# Fitting a nanobody to a nuclear receptor 2C2-associated protein

How can a binder grip a surface where acidic side chains lie among greasy and aromatic ones? It must cover the nonpolar patches without stranding charges away from water. This site on nuclear receptor 2C2-associated protein from Mortierellaceae poses that problem to a nanobody.

Target: MTSLLNTDCRIKVSSVLNRETALYGKQFLTDDSEETCWNSESGSPQFIVMDFGRKVQVETIQLMFQGGFQVPETQGMTTSRVKIIFESSTDFFGRITIYKLDILGHDV

Starting nanobody: QVQLQESGGGLVQPGGSLRLSCAASGTIVSTSDMGWYRQAPGKERELVASILDRGAIYYAESVEGRFTISRDNVKNTLYLQMNSLKPEDTAMYYCRDIPANSWGQGTQVTVSS

Modelled complex:
């Protein structure tokens, strides 16, 4: 079981706060830093889309929020694309803030 | 209400140094994402440097290696140390509390021989 987020994986996000991608862009989801983040605009829903460019079996999704890691359950699905939808936010400004994203699984 | 007041600008020769300060109230500099921006005559305001609440630091390519952003939690103040100044650094410099979208009034930096 390995990370499915390699250089061939394309990641898209719904928005970036103030369009300042140098500070809050999608690249900070996978730079392995707990000090940088993707920060969305306010409002709901916000989302992350990952296109693996190949068929994969997804086992685990890992998300680091301000309060720590969350590991949503999956059913071991086989897919080439995953969309994570954030329906609400507890942030004072109504934003989604993610410090790290990883998806673990297997190539098919 | 966030209030930000910049100081420390002035006239310097090329190669000189200045230290800008941004005194803050209504926010805590060490727990917010803070940035320095500048606007040269006839140009759009641009991000120069930032320090995020968890400590991540960004510099624009044009200033990296010459400028240093820092903060003092006791004084609730954001700093920009500017070394090896060039005429291209001439601009009005602004402090910003980024999530709050709050700006200071600015301090002028002029680099001229």
């Amino acid at each position: 079981m390995t990370s499915l987020l390699n250089t061939d994986c394309r990641i898209k996000v719904s928005s970036v706060l103030n369009r300042e991608t140098a500070l809050y862009g999608k690249q900070f989801l996978t730079d392995d830093s707990e000090e940088t983040c993707w920060n969305s605009e306010s409002g709901s829903p916000q989302f992350i889309v990952m296109d693996f460019g190949r068929k994969v079996q997804v086992e685990t999704i890992q998300l680091m929020f301000q309060g720590g890691f969350q590991v949503p359950e999956t059913q071991g699905m086989t897919t080439s694309r995953v969309k994570i939808i954030f329906e609400s936010s507890t942030d004072f400004f109504g934003r989604i803030t993610i410090y790290k994203l990883d998806i673990l699984g297997h190539d098919v | 209400q966030v209030q930000l007041q910049e100081s420390g600008g002035g006239l310097v020769q090329p190669g000189g140094s200045l230290r800008l300060s941004c005194a803050a109230s209504g926010t805590i500099v060490s727990t917010s994402d803070m940035g320095w921006y500048r606007q040269a005559p006839g140009k759009e305001r641009e991000l120069v440097a930032s320090i995020l609440d968890r400590g991540a630091i960004y510099y624009a390519e044009s200033v990296e290696g010459r400028f240093t952003i820092s903060r003092d939690n006791v004084k609730n103040t954001l700093y920009l140390q500017m070394n090896s100044l060039k005429p291209e650094d001439t601009a009005m410099y602004y402090c910003r509390d980024i999530p709050a979208n709050s700006w200071g009034q600015g301090t002028q930096v002029t680099v001229s021989s």

All structures and binding outcomes here are predicted, not measured. Numbering runs sequentially along each chain, without antibody conventions. Each step alters the running best, initially the starting nanobody.

## D to N at position 53

The binder's D53, in CDR2, only grazes target Q66. What happens when it loses its charge?

Predicted affinity rises, and N53 joins the running best. It brushes target Q66 and Y99, hardly enough to explain the gain. Removing a negative charge may suit a loop that lies against target E34 and E35.

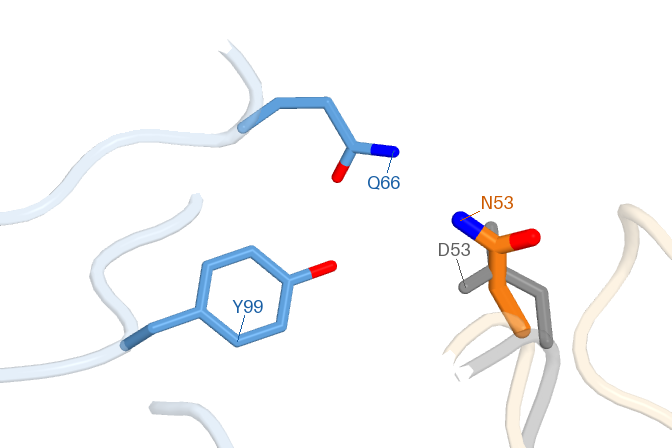
D to N at position 53 beside target Q66 and Y99, with the old side chain gray, the new orange and target residues blue. These views use one predicted model apiece and draw its polar contacts as dashes; the discussion ignores those that don't recur across predictions.

## P to I at position 99, A to T at position 100

In CDR3, P99 packs against target F93 and hydrogen-bonds through its backbone to target R95, while A100 skims F93. How do branched side chains fare?

The pair is predicted to bind better and is carried forward. I99 keeps both interactions, and T100 now rests on F93. Fuller coverage of that ring may help, though neither substitution can claim sole credit.

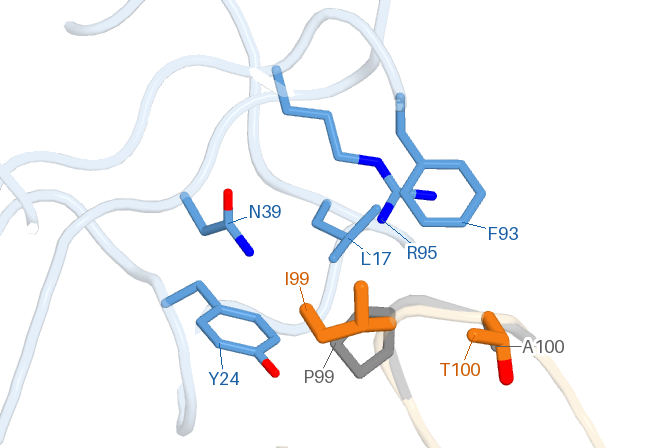
P to I at 99 and A to T at 100, with target F93 and R95.

## L to M at position 52, N to R at position 53

The binder's L52 lies against target Y24, and N53 brushes target Q66 and Y99. What do longer side chains bring?

They are expected to enhance affinity, and both enter the running best. M52 spans target L23 and Y24, while R53 lightly touches target N39, Q66 and Y99. Broader packing or positive charge near an acidic surface could be responsible.

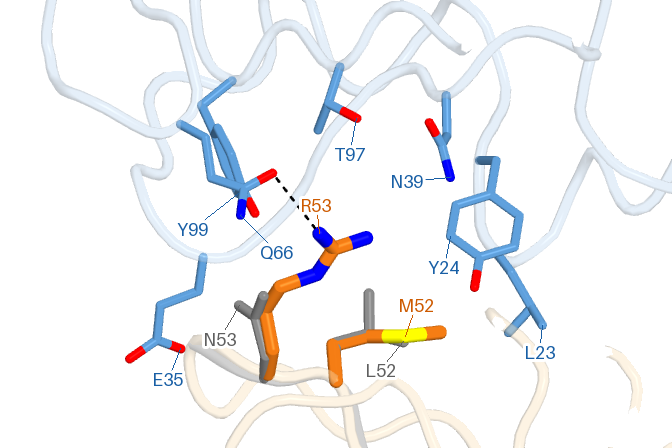
L to M at 52 and N to R at 53, with target L23, Y24, N39, Q66 and Y99.

## R to Y at position 53

Given R53's faint contacts with target N39, Q66 and Y99, what would an aromatic ring do?

Predicted affinity falls, so arginine stays. Y53 does pack against Q66, but charge may matter more here than close contact.

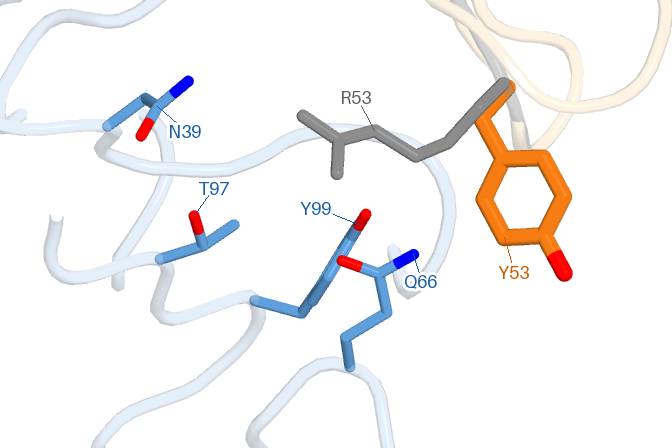
R to Y at 53, with target N39, Q66 and Y99.

## T to N at position 31, S to N at position 32

Neither of these CDR1 residues touches the target consistently. Does asparagine make a difference?

Predicted affinity is essentially unchanged, and the running best stands. Neither asparagine finds a steady partner, which probably explains the indifference.

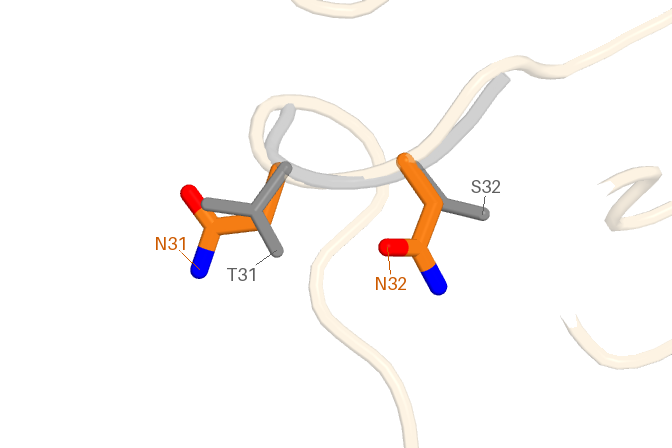
T to N at 31 and S to N at 32, with no target residue near enough to draw.

## M to L at position 52, T to S at position 100

The binder's M52 covers target L23 and Y24, and T100 meets target F93. What follows from restoring leucine and removing threonine's methyl group?

The variant is predicted to bind about as well and is not adopted. L52 packs only on Y24, and S100 merely skims F93. The lost contacts seem dispensable, hinting that I99 and R53 mattered more in the earlier gains.

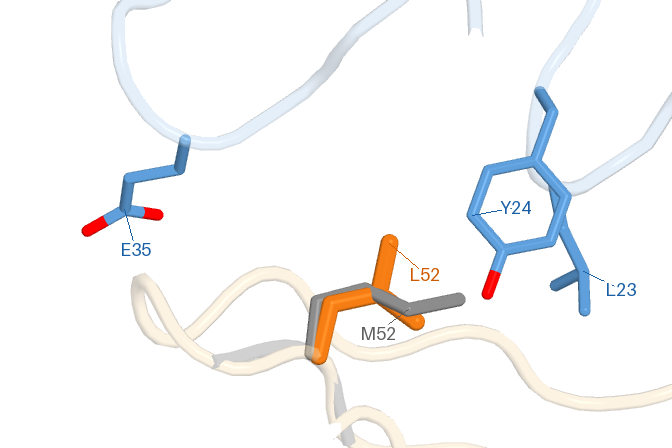
M to L at 52, with target L23 and Y24.

## R to K at position 53, Y to T at position 58

R53 grazes target N39, Q66 and Y99, while the binder's Y58 leans on target L23. How do lysine and threonine compare?

This step is expected to reduce affinity and is dropped. K53 still brushes Q66 and Y99, but T58 scarcely reaches L23, and M52 loses its packing there. With the charge preserved, uncovering L23 is a plausible cause, though lysine may contribute.

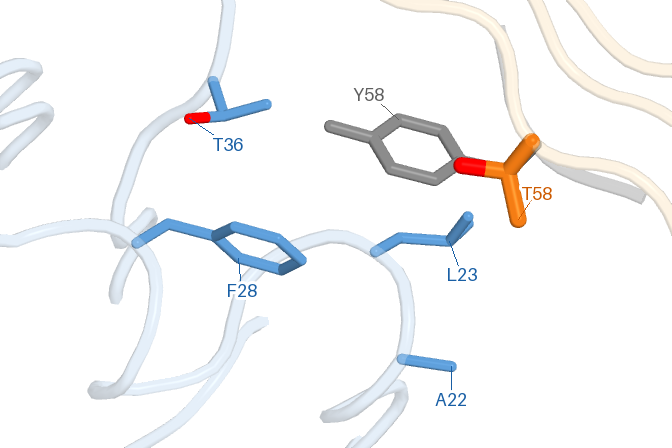
Y to T at 58, with target A22 and L23.

## G to R at position 55, I to M at position 99

The binder's G55 skims target E35, while I99 engages target F93 and R95. What comes of an added charge and an unbranched chain?

The design is predicted to bind worse and is set aside. R55 forms no salt bridge with E35, although R53 gains a hydrogen bond to target N39. M99 keeps the backbone bond to R95 but leaves F93, which may be the cost.

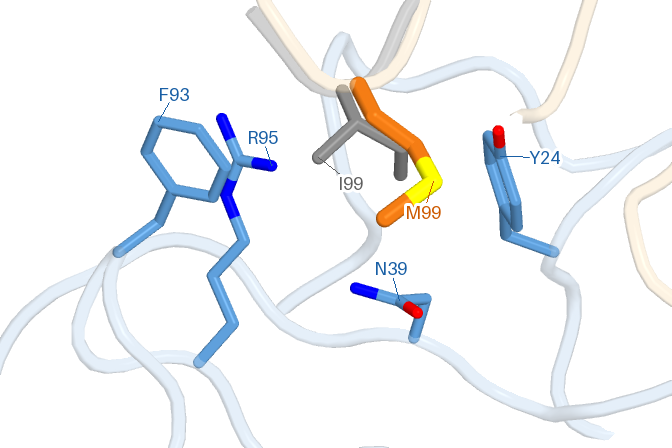
I to M at 99, with target F93 and R95.

## D to Y at position 33, I to D at position 99

In CDR1, D33 both hydrogen-bonds to and packs against target Y24. I99 rests on target F93 and bonds to R95. What if a ring replaces the first and an acid the second?

Predicted affinity falls sharply, and both are rejected. No reliable binding arrangement emerges, so new contacts cannot be read. Crowding Y24 or pressing a charge against F93 could each be damaging.

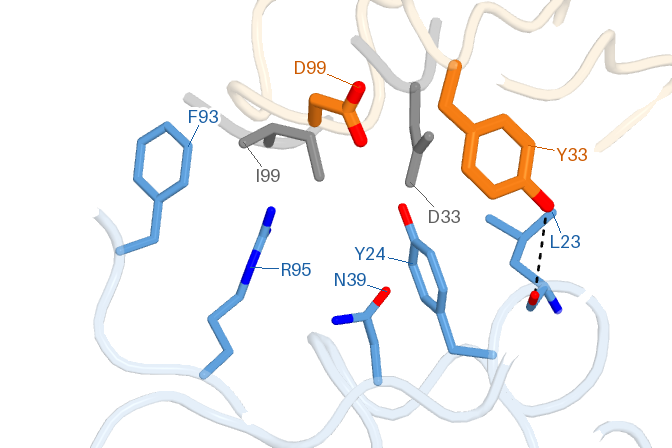
D to Y at 33 and I to D at 99, with target Y24, F93 and R95.

## R to E at position 53, I to T at position 99

R53 lies loosely by target N39, Q66 and Y99, and I99 contacts target F93 and R95. How do a reversed charge and a polar branch behave?

The pair is predicted to bind far worse and is discarded. E53 hydrogen-bonds to Q66 and T99 retains both interactions, while M52 slips off target L23. The contacts alone explain little; repulsion from target acids or a less greasy cover for F93 may be involved.

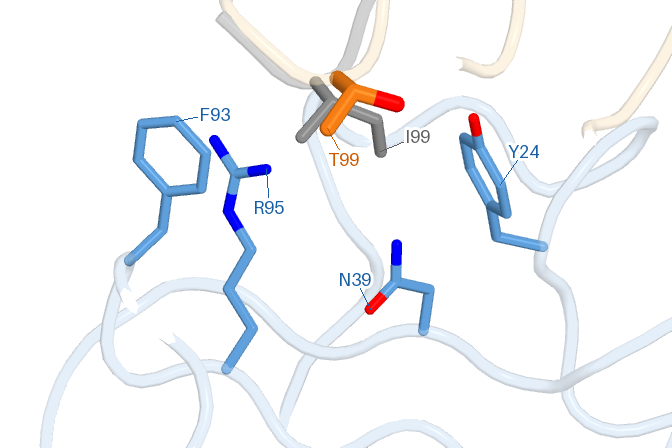
I to T at 99, with target F93 and R95.

## R to M at position 54, T to S at position 100

The binder's R54 hydrogen-bonds to the backbone of target E34 and Q66 and packs against target E35 and Y99. T100 touches target F93. Can methionine and serine stand in?

Predicted affinity falls, leaving the running best intact. M54 preserves the packing but lacks the hydrogen bonds, S100 only skims F93, and the binder's A56 gains contact with target T36. Since S100 was tolerated in another pairing, losing arginine's bonds and charge is the likelier cause.

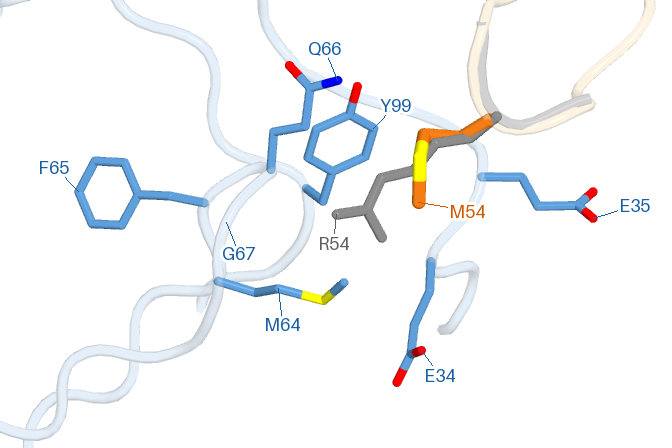
R to M at 54, with target E34, E35, Q66 and Y99.

## Y to L at position 58, R to G at position 96

Y58 sits against target L23, and R96 in CDR3 forms a salt bridge with target E20. What do leucine and glycine offer?

They are expected to reduce affinity greatly, and neither is kept. L58 still packs on L23, as the binder's I98 now does, while M52 lets go. R53 bonds to target N39, but G96 contacts nothing steadily. The missing salt bridge is the leading suspect, though not tested alone.

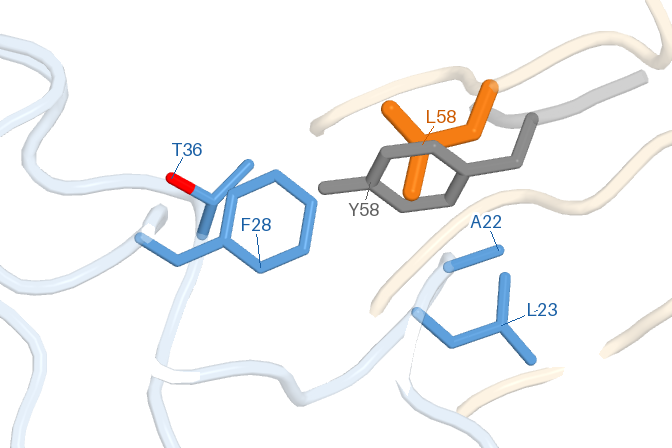
Y to L at 58, with target A22 and L23.

## S to T at position 50, A to G at position 56

In CDR2, S50 grazes target L23 and A56 packs against target E35. What if one gains a methyl group and the other loses one?

The variant is predicted to bind worse and is not retained. T50 packs on L23, while G56 only brushes target E35 and T36. Lost packing or a floppier loop may outweigh the new contact.

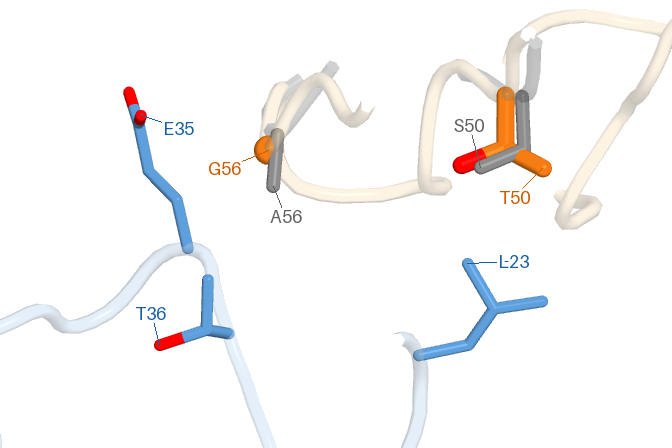
S to T at 50 and A to G at 56, with target L23, E35 and T36.

## R to N at position 53, I to V at position 99

R53 brushes target N39, Q66 and Y99, and I99 engages target F93 and R95. How does the interface respond to shortening both?

Predicted affinity falls steeply, so the running best holds. N53 still grazes Q66 and Y99, and M52 leaves target L23. V99 loses both interactions, only skimming target L17, Y24, N39 and R95. A loosened CDR3 may compound the loss of charge.

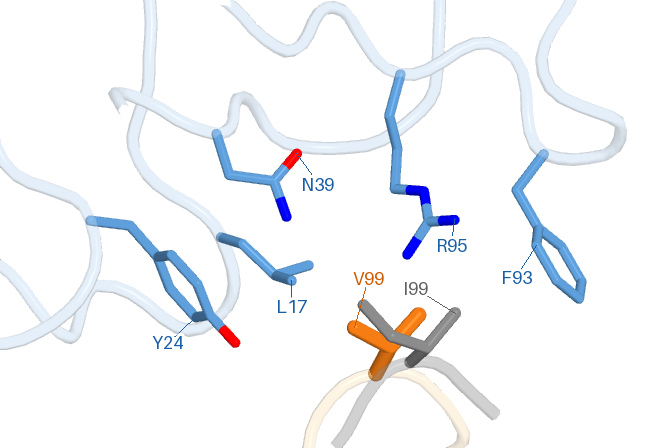
I to V at 99, with target L17, Y24, F93 and R95.

## I to M at position 99

I99 packs against target F93 and bonds to R95. What does methionine do on its own?

It is expected to reduce affinity, and isoleucine remains. The backbone bond survives but the F93 packing does not, suggesting that shape matters as well as greasiness. This substitution could account for the earlier decline alongside R55.

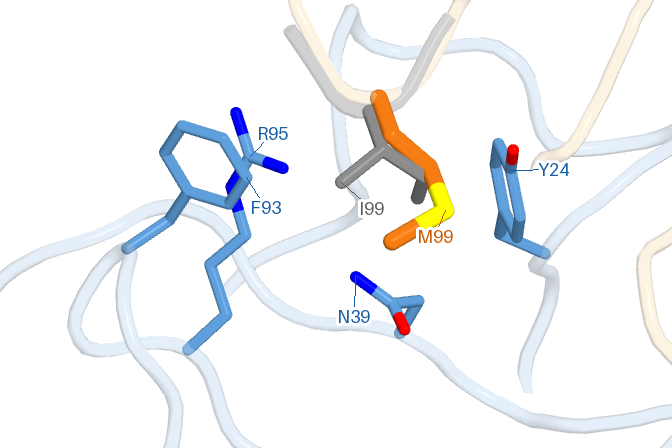
I to M at 99, with target F93 and R95.

## S to A at position 50, A to R at position 56

S50 lightly touches target L23, and A56 rests on target E35. What results from dropping a hydroxyl and adding a long, charged chain?

Predicted affinity holds roughly level, and neither is carried forward. A50 packs on L23, while R56 hydrogen-bonds to the backbone of target A22 and lies against target F28, E35 and T36. The cost of immobilizing and dehydrating arginine may cancel these gains.

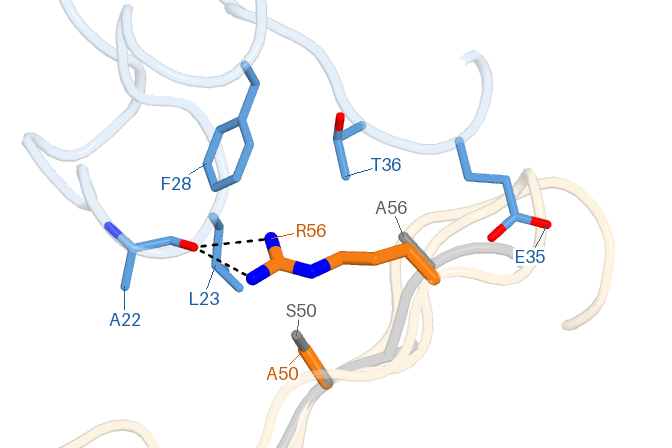
S to A at 50 and A to R at 56, with target A22, L23, F28, E35 and T36.

## What this target wants

The best design overall carries M52, R53, I99 and T100. It is predicted to bind far better than the starting nanobody, with moderate confidence in the modelled interface.

Final nanobody: QVQLQESGGGLVQPGGSLRLSCAASGTIVSTSDMGWYRQAPGKERELVASIMRRGAIYYAESVEGRFTISRDNVKNTLYLQMNSLKPEDTAMYYCRDIITNSWGQGTQVTVSS

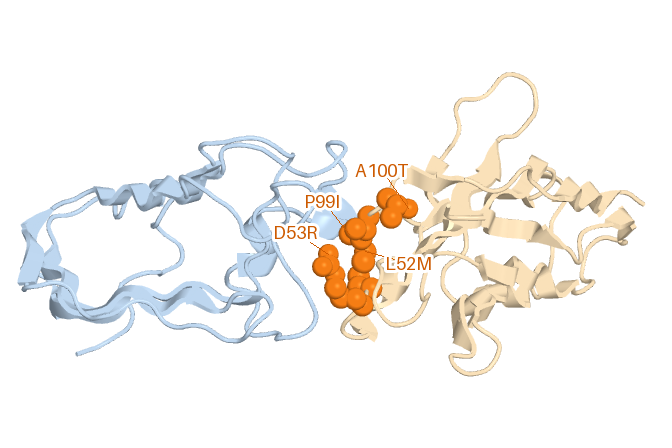
The final complex, with the target pale blue, the binder pale orange and side chains that differ from the start as orange spheres.

The predictions favor nonpolar cover for target L23 and Y24, supplied by the binder's L47, Y58, I98 and methionine or leucine at 52. They also favor isoleucine at 99 against target F93.

Around that packing, they favor keeping the binder's polar partners: D33 for target Y24, R96 and Y37 for target E20, and R54 for the backbone of target E34 and Q66. Much of this evidence comes from paired substitutions, and L47, Y37 and I98 are never varied. Arginine is the preferred residue at binder position 53 despite its faint contacts, while 31, 32 and 100 appear tolerant.

The predictions argue against acids or tyrosine at 53, methionine or small polar residues at 99, and stripping the side chain from 56 or 96. Extra contacts alone do not guarantee higher predicted affinity.